Editing a minibinder against an Apatococcus dirigent protein

The target is a dirigent protein from Apatococcus: MSLIAGTSAASEKMVLLVYIASTATLPANISIGAAVGQTYITNFFVTDYQTNATLGTELGFCTGLQPQGASQCLNTITFATGTVQVSGLTYPPGGQFTNPITDGVLAVTGGTGLYTGAKGYYQEFAVPHTGPHPPANGVILAIDY

The starting minibinder: MTKEEAEKLMNSEKYKDYEDPILLLLPSDDPDDPNWMAFGLDKETGLYDKLFYYVDNGLKELA

Structure prediction before any mutation:
Amino acid sequence: MSLIAGTSAASEKMVLLVYIASTATLPANISIGAAVGQTYITNFFVTDYQTNATLGTELGFCTGLQPQGASQCLNTITFATGTVQVSGLTYPPGGQFTNPITDGVLAVTGGTGLYTGAKGYYQEFAVPHTGPHPPANGVILAIDY
Amino acid sequence: MTKEEAEKLMNSEKYKDYEDPILLLLPSDDPDDPNWMAFGLDKETGLYDKLFYYVDNGLKELA
Repeated sequence: MSLIAGTSAASEKMVLLVYIASTATLPANISIGAAVGQTYITNFFVTDYQTNATLGTELGFCTGLQPQGASQCLNTITFATGTVQVSGLTYPPGGQFTNPITDGVLAVTGGTGLYTGAKGYYQEFAVPHTGPHPPANGVILAIDY
Repeated sequence: MTKEEAEKLMNSEKYKDYEDPILLLLPSDDPDDPNWMAFGLDKETGLYDKLFYYVDNGLKELA
């Protein structure tokens, strides 16, 4: 008998609401994209999308690569049980839901604590702004650890 | 849209080729008319596609 690759007890799919904790480190023109070569700090609160429970923080940095376009980011998400590290391209807000996805998809490059050895992806999506909703990104964080 | 209606739409024939559907409850000013966003896993890309959202009596199908 052989073990099958699809059998995992440490696989997790989190749907998160990630929103800006501070604009103090952000460039004035972040909404249209960073300048090429410009490095800036990202600082986010992370909550469960459905319950709004506080889950942690996300801190990292990004460097603009394209005018009015992509930035390369390296971010660490800190939860009570460990950290998850993600890296990849992000894009300025587009304002619309699209298929194919125009928001960033970052790779999970590792983790600590509970998430040691994590792999997977961090997929951003725009959140519809209705009623009293604050501006935020939704995130699907899909990890195996 | 009720949760049952949203789940039925998400699992309908229109979206049969997607896997691991995710249904998110969005905030609504009307508790009797919840808002939703739905995702499904596209096997070819390995990423979730946005299938539809229902906001304030408006349904928009995206996939």

All structures and binding effects here are computed predictions, not measurements.

The first candidate combined L25M, V55E and L62F, and its predicted binding was on par with the starting design, which remained the reference. The binder's new E55 reached the target's T130, while its Y53 traded the target's F97 for P128. Positions 25 and 62 had little contact before or after.

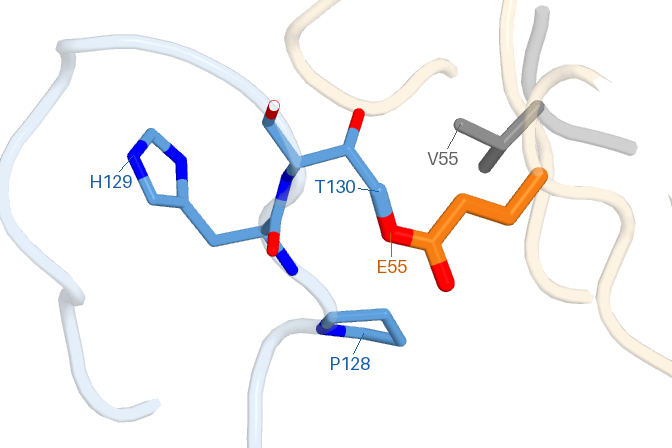
V55E near target P128, H129 and T130, with the old side chain gray, the new one orange and target residues blue. Only one of the repeated predictions is pictured each time, with dashes for its possible hydrogen bonds; only those that persist from model to model count as bonds in the text.

The D20N, L47G and K50E variant was predicted to bind less avidly than the reference. It could not be placed reliably on the target. The edits removed the charge that paired with target K13, stripped a leucine from target V105 and Y121, and put an acid near target D103. Any of these could have hurt.

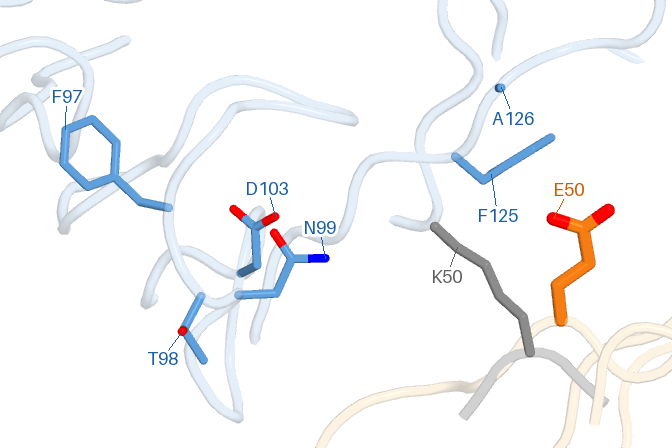
K50E near target F97, D103 and F125.

Introducing Y53M was expected to leave binding intact. The tyrosine, on the binder's third strand, had rested against target F97, whereas methionine only grazed P128. That aromatic contact seemed dispensable, and the reference stayed.

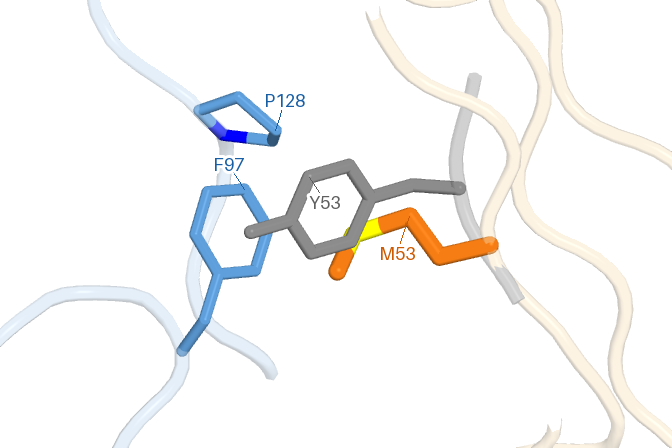
Y53M with target F97 and P128.

Predicted binding after L25Y, F39D and A63N was far worse than that of the reference, with no dependable pose. F39, on the binder's second strand, had covered target F125 and I140, while the other two positions contributed little contact. Burying a charge against that greasy patch is the likeliest problem, though it was not tested alone.

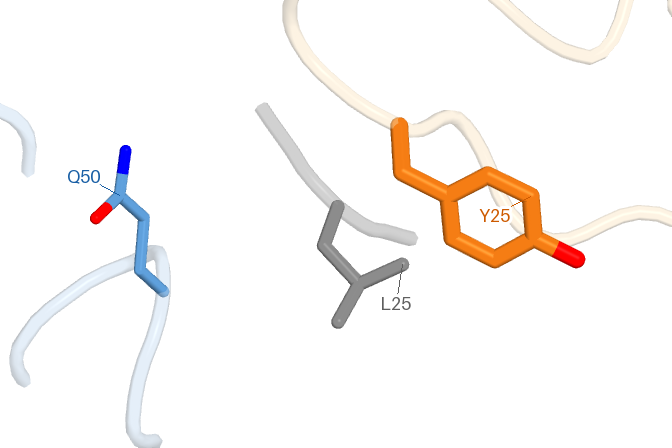
L25Y beside target Q50.

The L24T and P27E variant was expected to bind less avidly, and its position on the target was uncertain. L24, on the binder's first strand, had nestled among target V15, Y49 and F125, while P27, in a loop, only brushed T130. A smaller, more polar threonine may fill the leucine's space poorly.

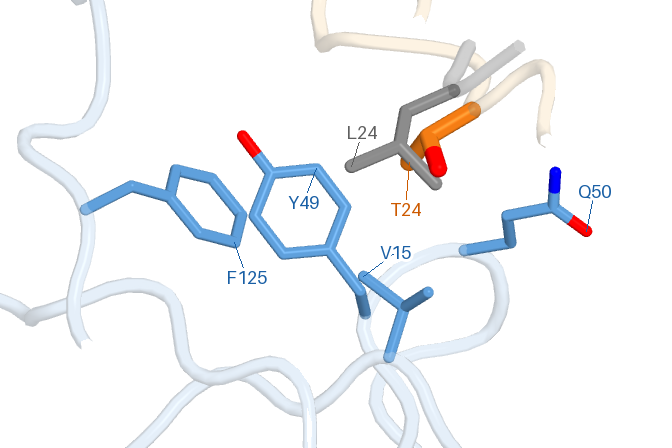
L24T among target V15, Y49, Q50 and F125.

Introducing L24E alone was predicted to lower binding. Again no reliable complex emerged. With the edit isolated, the inference is firmer: the patch formed by target V15, Y49 and F125 favors a hydrophobic partner, probably because a carboxylate would shed water there without compensation.

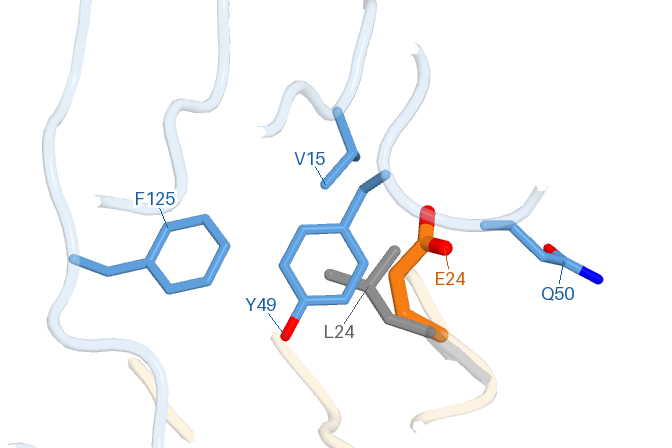
L24E among target V15, Y49, Q50 and F125.

Modeled binding after L47N and Y48I was far worse, and the pose became unreliable. On the binder's third strand, L47 had lain against target V105 and Y121. Y48 had contacted target K13, Y121 and I140 and made a backbone hydrogen bond to Q123. Losing a hydrophobic side chain and its aromatic neighbor together probably undermined this part of the interface.

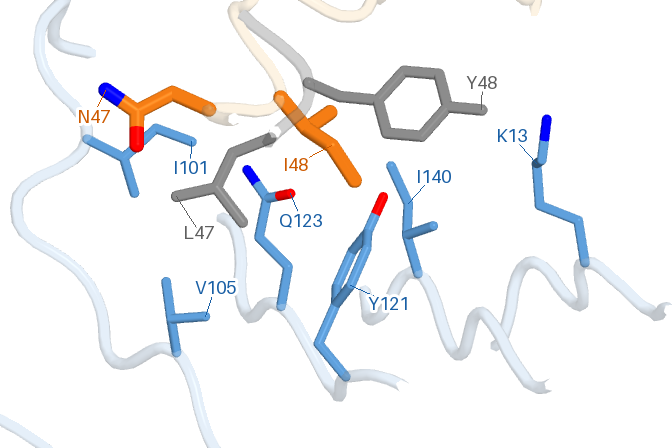
Y48I and L47N, laid onto the earlier design's pose, near target K13, V105, Y121, Q123 and I140.

The L25K and F39Y variant was expected to bind less avidly, and it found no convincing placement. Tyrosine adds a hydroxyl where the binder's F39 met target F125 and I140, which may suit that nonpolar surface poorly. The new lysine, replacing a leucine that skimmed target Y49 and Q50, could also be responsible.

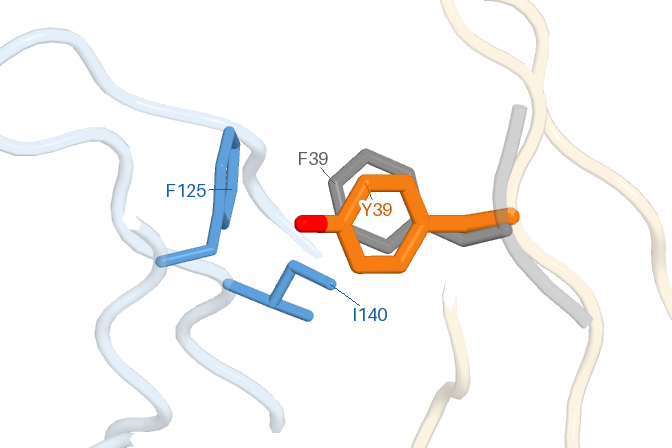
F39Y against target F125 and I140.

Introducing L23W was predicted to leave binding about the same. Like the leucine, tryptophan only glanced off target Q50, so its bulk apparently had little to engage. The binder's I22 gained contact with target I140, but the edit was not kept.

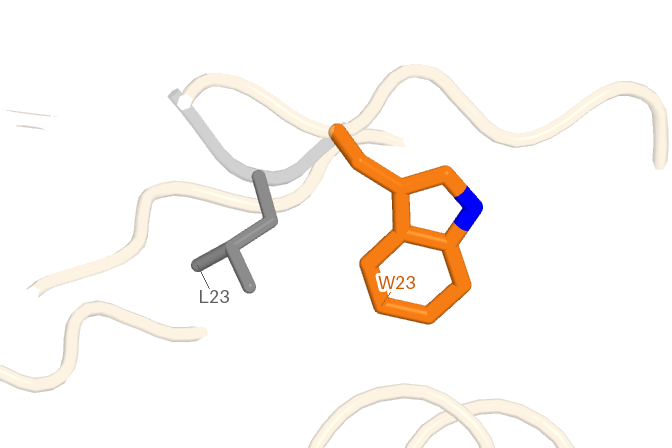
L23W, with no target residue close enough to draw.

Computed binding after I22W, L25Q and K50W was worse, with no trustworthy pose. The binder's I22 had fitted against target K13 and V15, and its K50 had lightly touched F97, D103 and F125. Either tryptophan may have crowded the interface, and the glutamine cannot be ruled out.

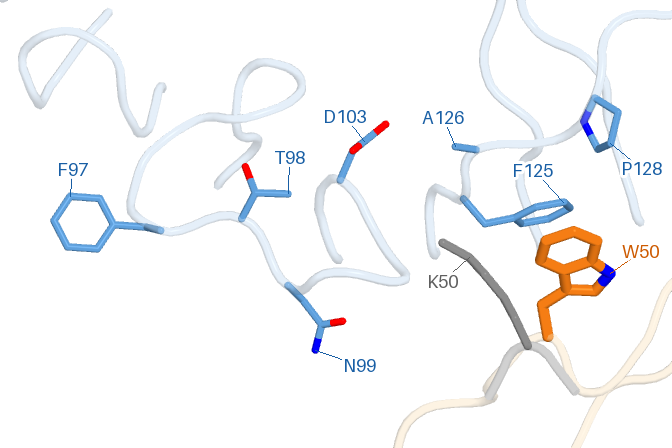
K50W near target F97, D103, F125 and P128.

The Y48Q variant was predicted to bind less avidly, and the complex was no longer well defined. Glutamine can form hydrogen bonds but lacks the broad ring that lay against target K13, Y121 and I140. This single edit suggests that the ring itself matters.

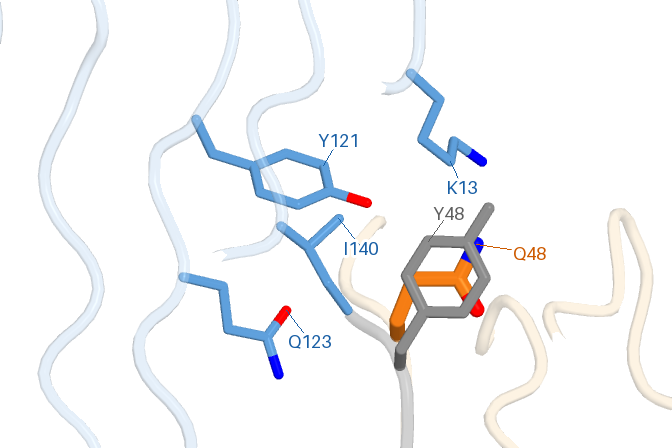
Y48Q among target K13, Y121, Q123 and I140.

Introducing Y53W was expected to leave binding intact. Tryptophan lost the contact with target F97 and made no lasting replacement. As with methionine, the binder seemed to rely little on this position, and the starting design remained the reference.

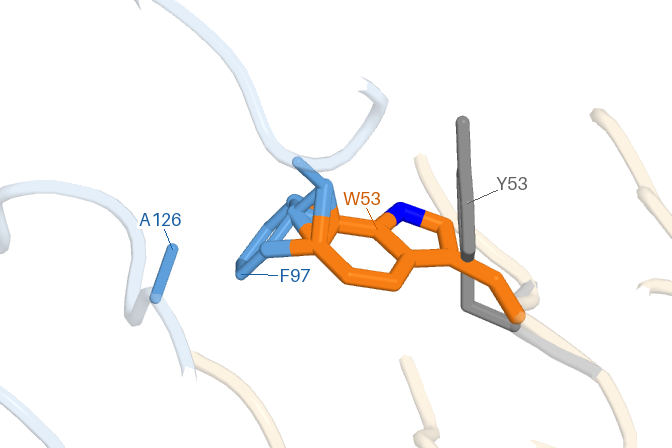
Y53W near target F97 and A126, with the old binder laid onto the new pose.

Computed binding after F39L, D49L and L62M was on par with the reference, so the edits were not kept. The binder's L39 held on to target F125 but lost I140, L49 just reached target I101, and M62 made no lasting contact. Position 39 evidently tolerated a smaller side chain that was still nonpolar.

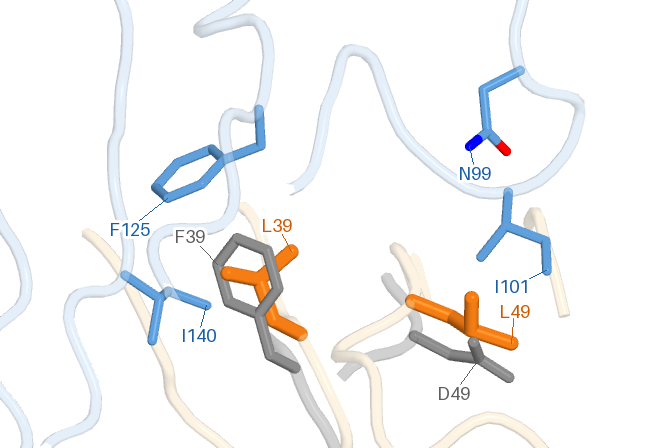
F39L and D49L near target I101, F125 and I140.

The L41E variant was predicted to bind more avidly, and it became the reference. On the binder's second strand, leucine had hardly reached target Y121. Glutamate hydrogen-bonded to that tyrosine and formed a salt bridge with target K13, while the binder's I22 lost its K13 contact. Here an acid had a positive partner, which probably explains why it fared better than at position 24.

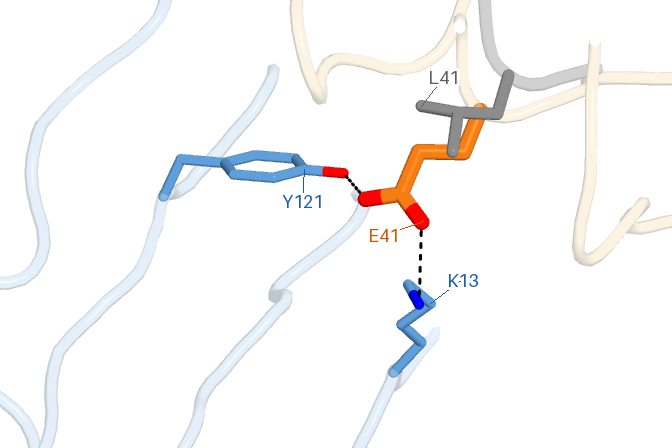
L41E with target K13 and Y121.

Introducing P27F and F39L was expected to raise binding, and both were carried forward. Proline had contacted target T130, whereas phenylalanine spread across T130, G131 and P132. L39 kept both target F125 and I140. The binder's L25 gained a backbone hydrogen bond to target Y49, and its M37 and Y53 reached P128, although E41 lost its bond to Y121. The ring's wider coverage is a plausible cause, but it was not tested alone.

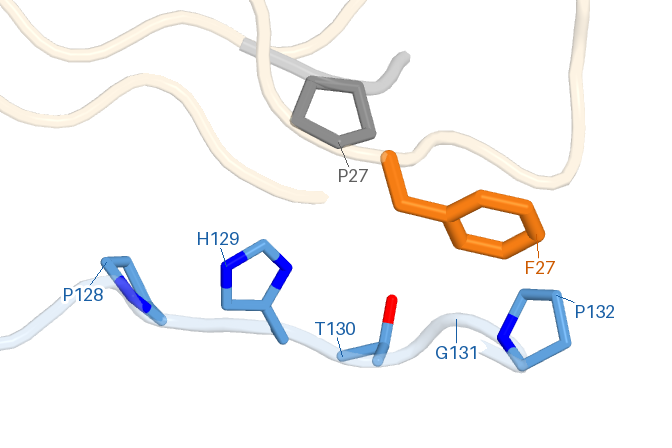
P27F along the target loop from P128 to P132.

Predicted binding after M37I was better again, making this the reference. Methionine had contacted target F125, V127 and P128. Isoleucine kept the first two, and the binder's Y53 regained target F97. These contacts do not clearly explain the gain. Perhaps the stiffer, β-branched side chain steadied the binder's second strand.

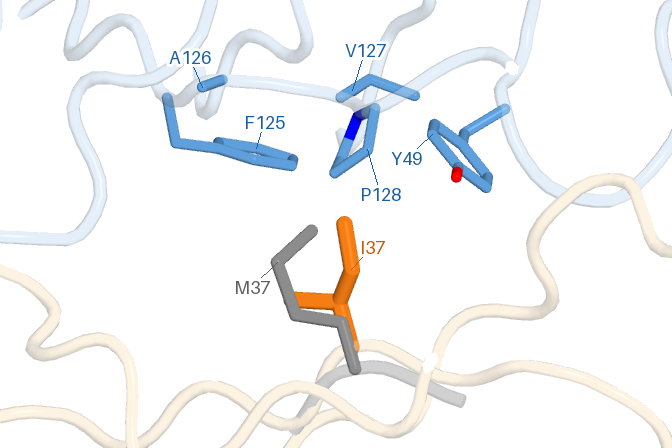
M37I near target F125, V127 and P128.

The E19D, L26G and G58A variant was expected to bind more avidly, and it took over as the reference. Neither position 19 nor 58 held a contact before or after. Glycine gave up the leucine's firm contact with target P128, and the pose shifted. The binder's F27 moved from target T130 and G131 to V127 and H129, forming a backbone hydrogen bond with P128, while its Y53 left F97. Glycine may have let the loop settle closer, though the three edits cannot be separated.

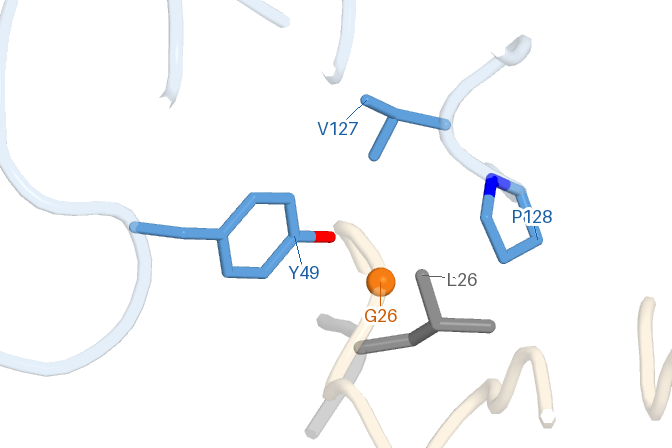
L26G near target Y49, V127 and P128.

Introducing D29L, I37V and Y48V was predicted to lower binding sharply, and no credible pose remained. The binder's D29 had hydrogen-bonded to target T130, and its I37 had leaned on F125 and P128. Leucine cannot make side-chain hydrogen bonds, and valine shortens the reach at 37. Y48V also removed the ring and its hydrogen bond to target K13, consistent with the earlier losses at that position.

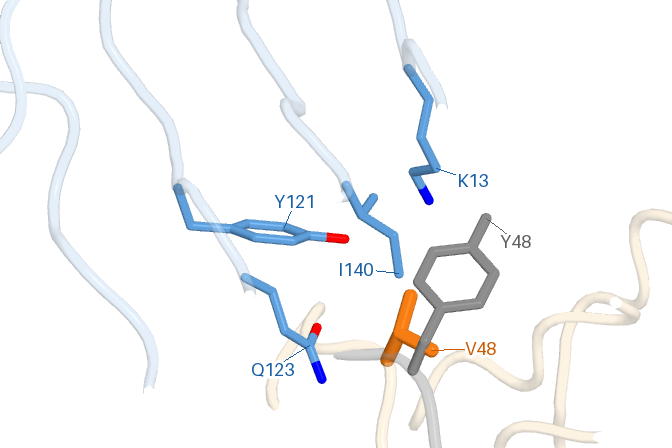
Y48V among target K13, Y121, Q123 and I140.

The best design therefore carried E19D, L26G, P27F, M37I, F39L, L41E and G58A, and was predicted to bind far better than the start, with a confidently modeled interface: MTKEEAEKLMNSEKYKDYDDPILLLGFSDDPDDPNWIALGEDKETGLYDKLFYYVDNALKELA

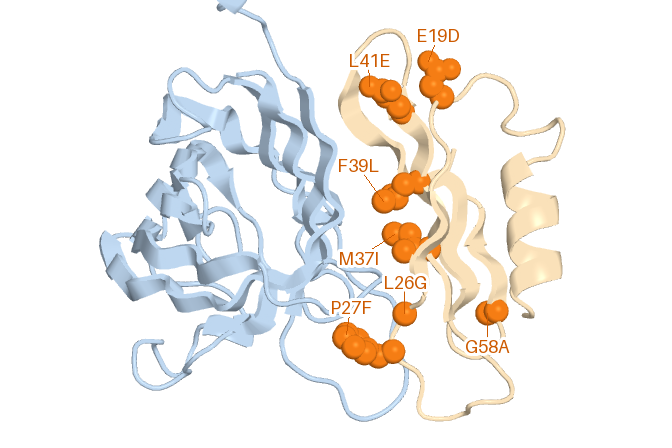
The final complex, with the target pale blue, the binder pale orange and side chains that differ from the start as orange spheres.

For this target, the predictions favor nonpolar side chains around its F125: the binder's leucine at 24, which also meets V15 and Y49, isoleucine at 37, and leucine or phenylalanine at 39. Beside them, the binder's L47 covers target V105 and Y121, and its Y48 lies against K13 and I140. Glutamate at binder position 41 pairs with target K13, and in the final model the binder's K50 pairs with target D103.

Along the target loop from V127 to P134, the favored arrangement has glycine at binder position 26, phenylalanine at 27 and aspartate at 29. The ring reaches target L17, V127, H129, H133 and P134, while backbone and side-chain hydrogen bonds secure P128 and T130.

The predictions argue most directly against an acid at binder position 24 and against losing the tyrosine at 48. Evidence from combined edits also cautions against polar residues at 39, small or polar ones at 47, and tryptophan at 22 or 50. Binder positions 23 and 53 tolerated the changes tried, but offered no predicted gain.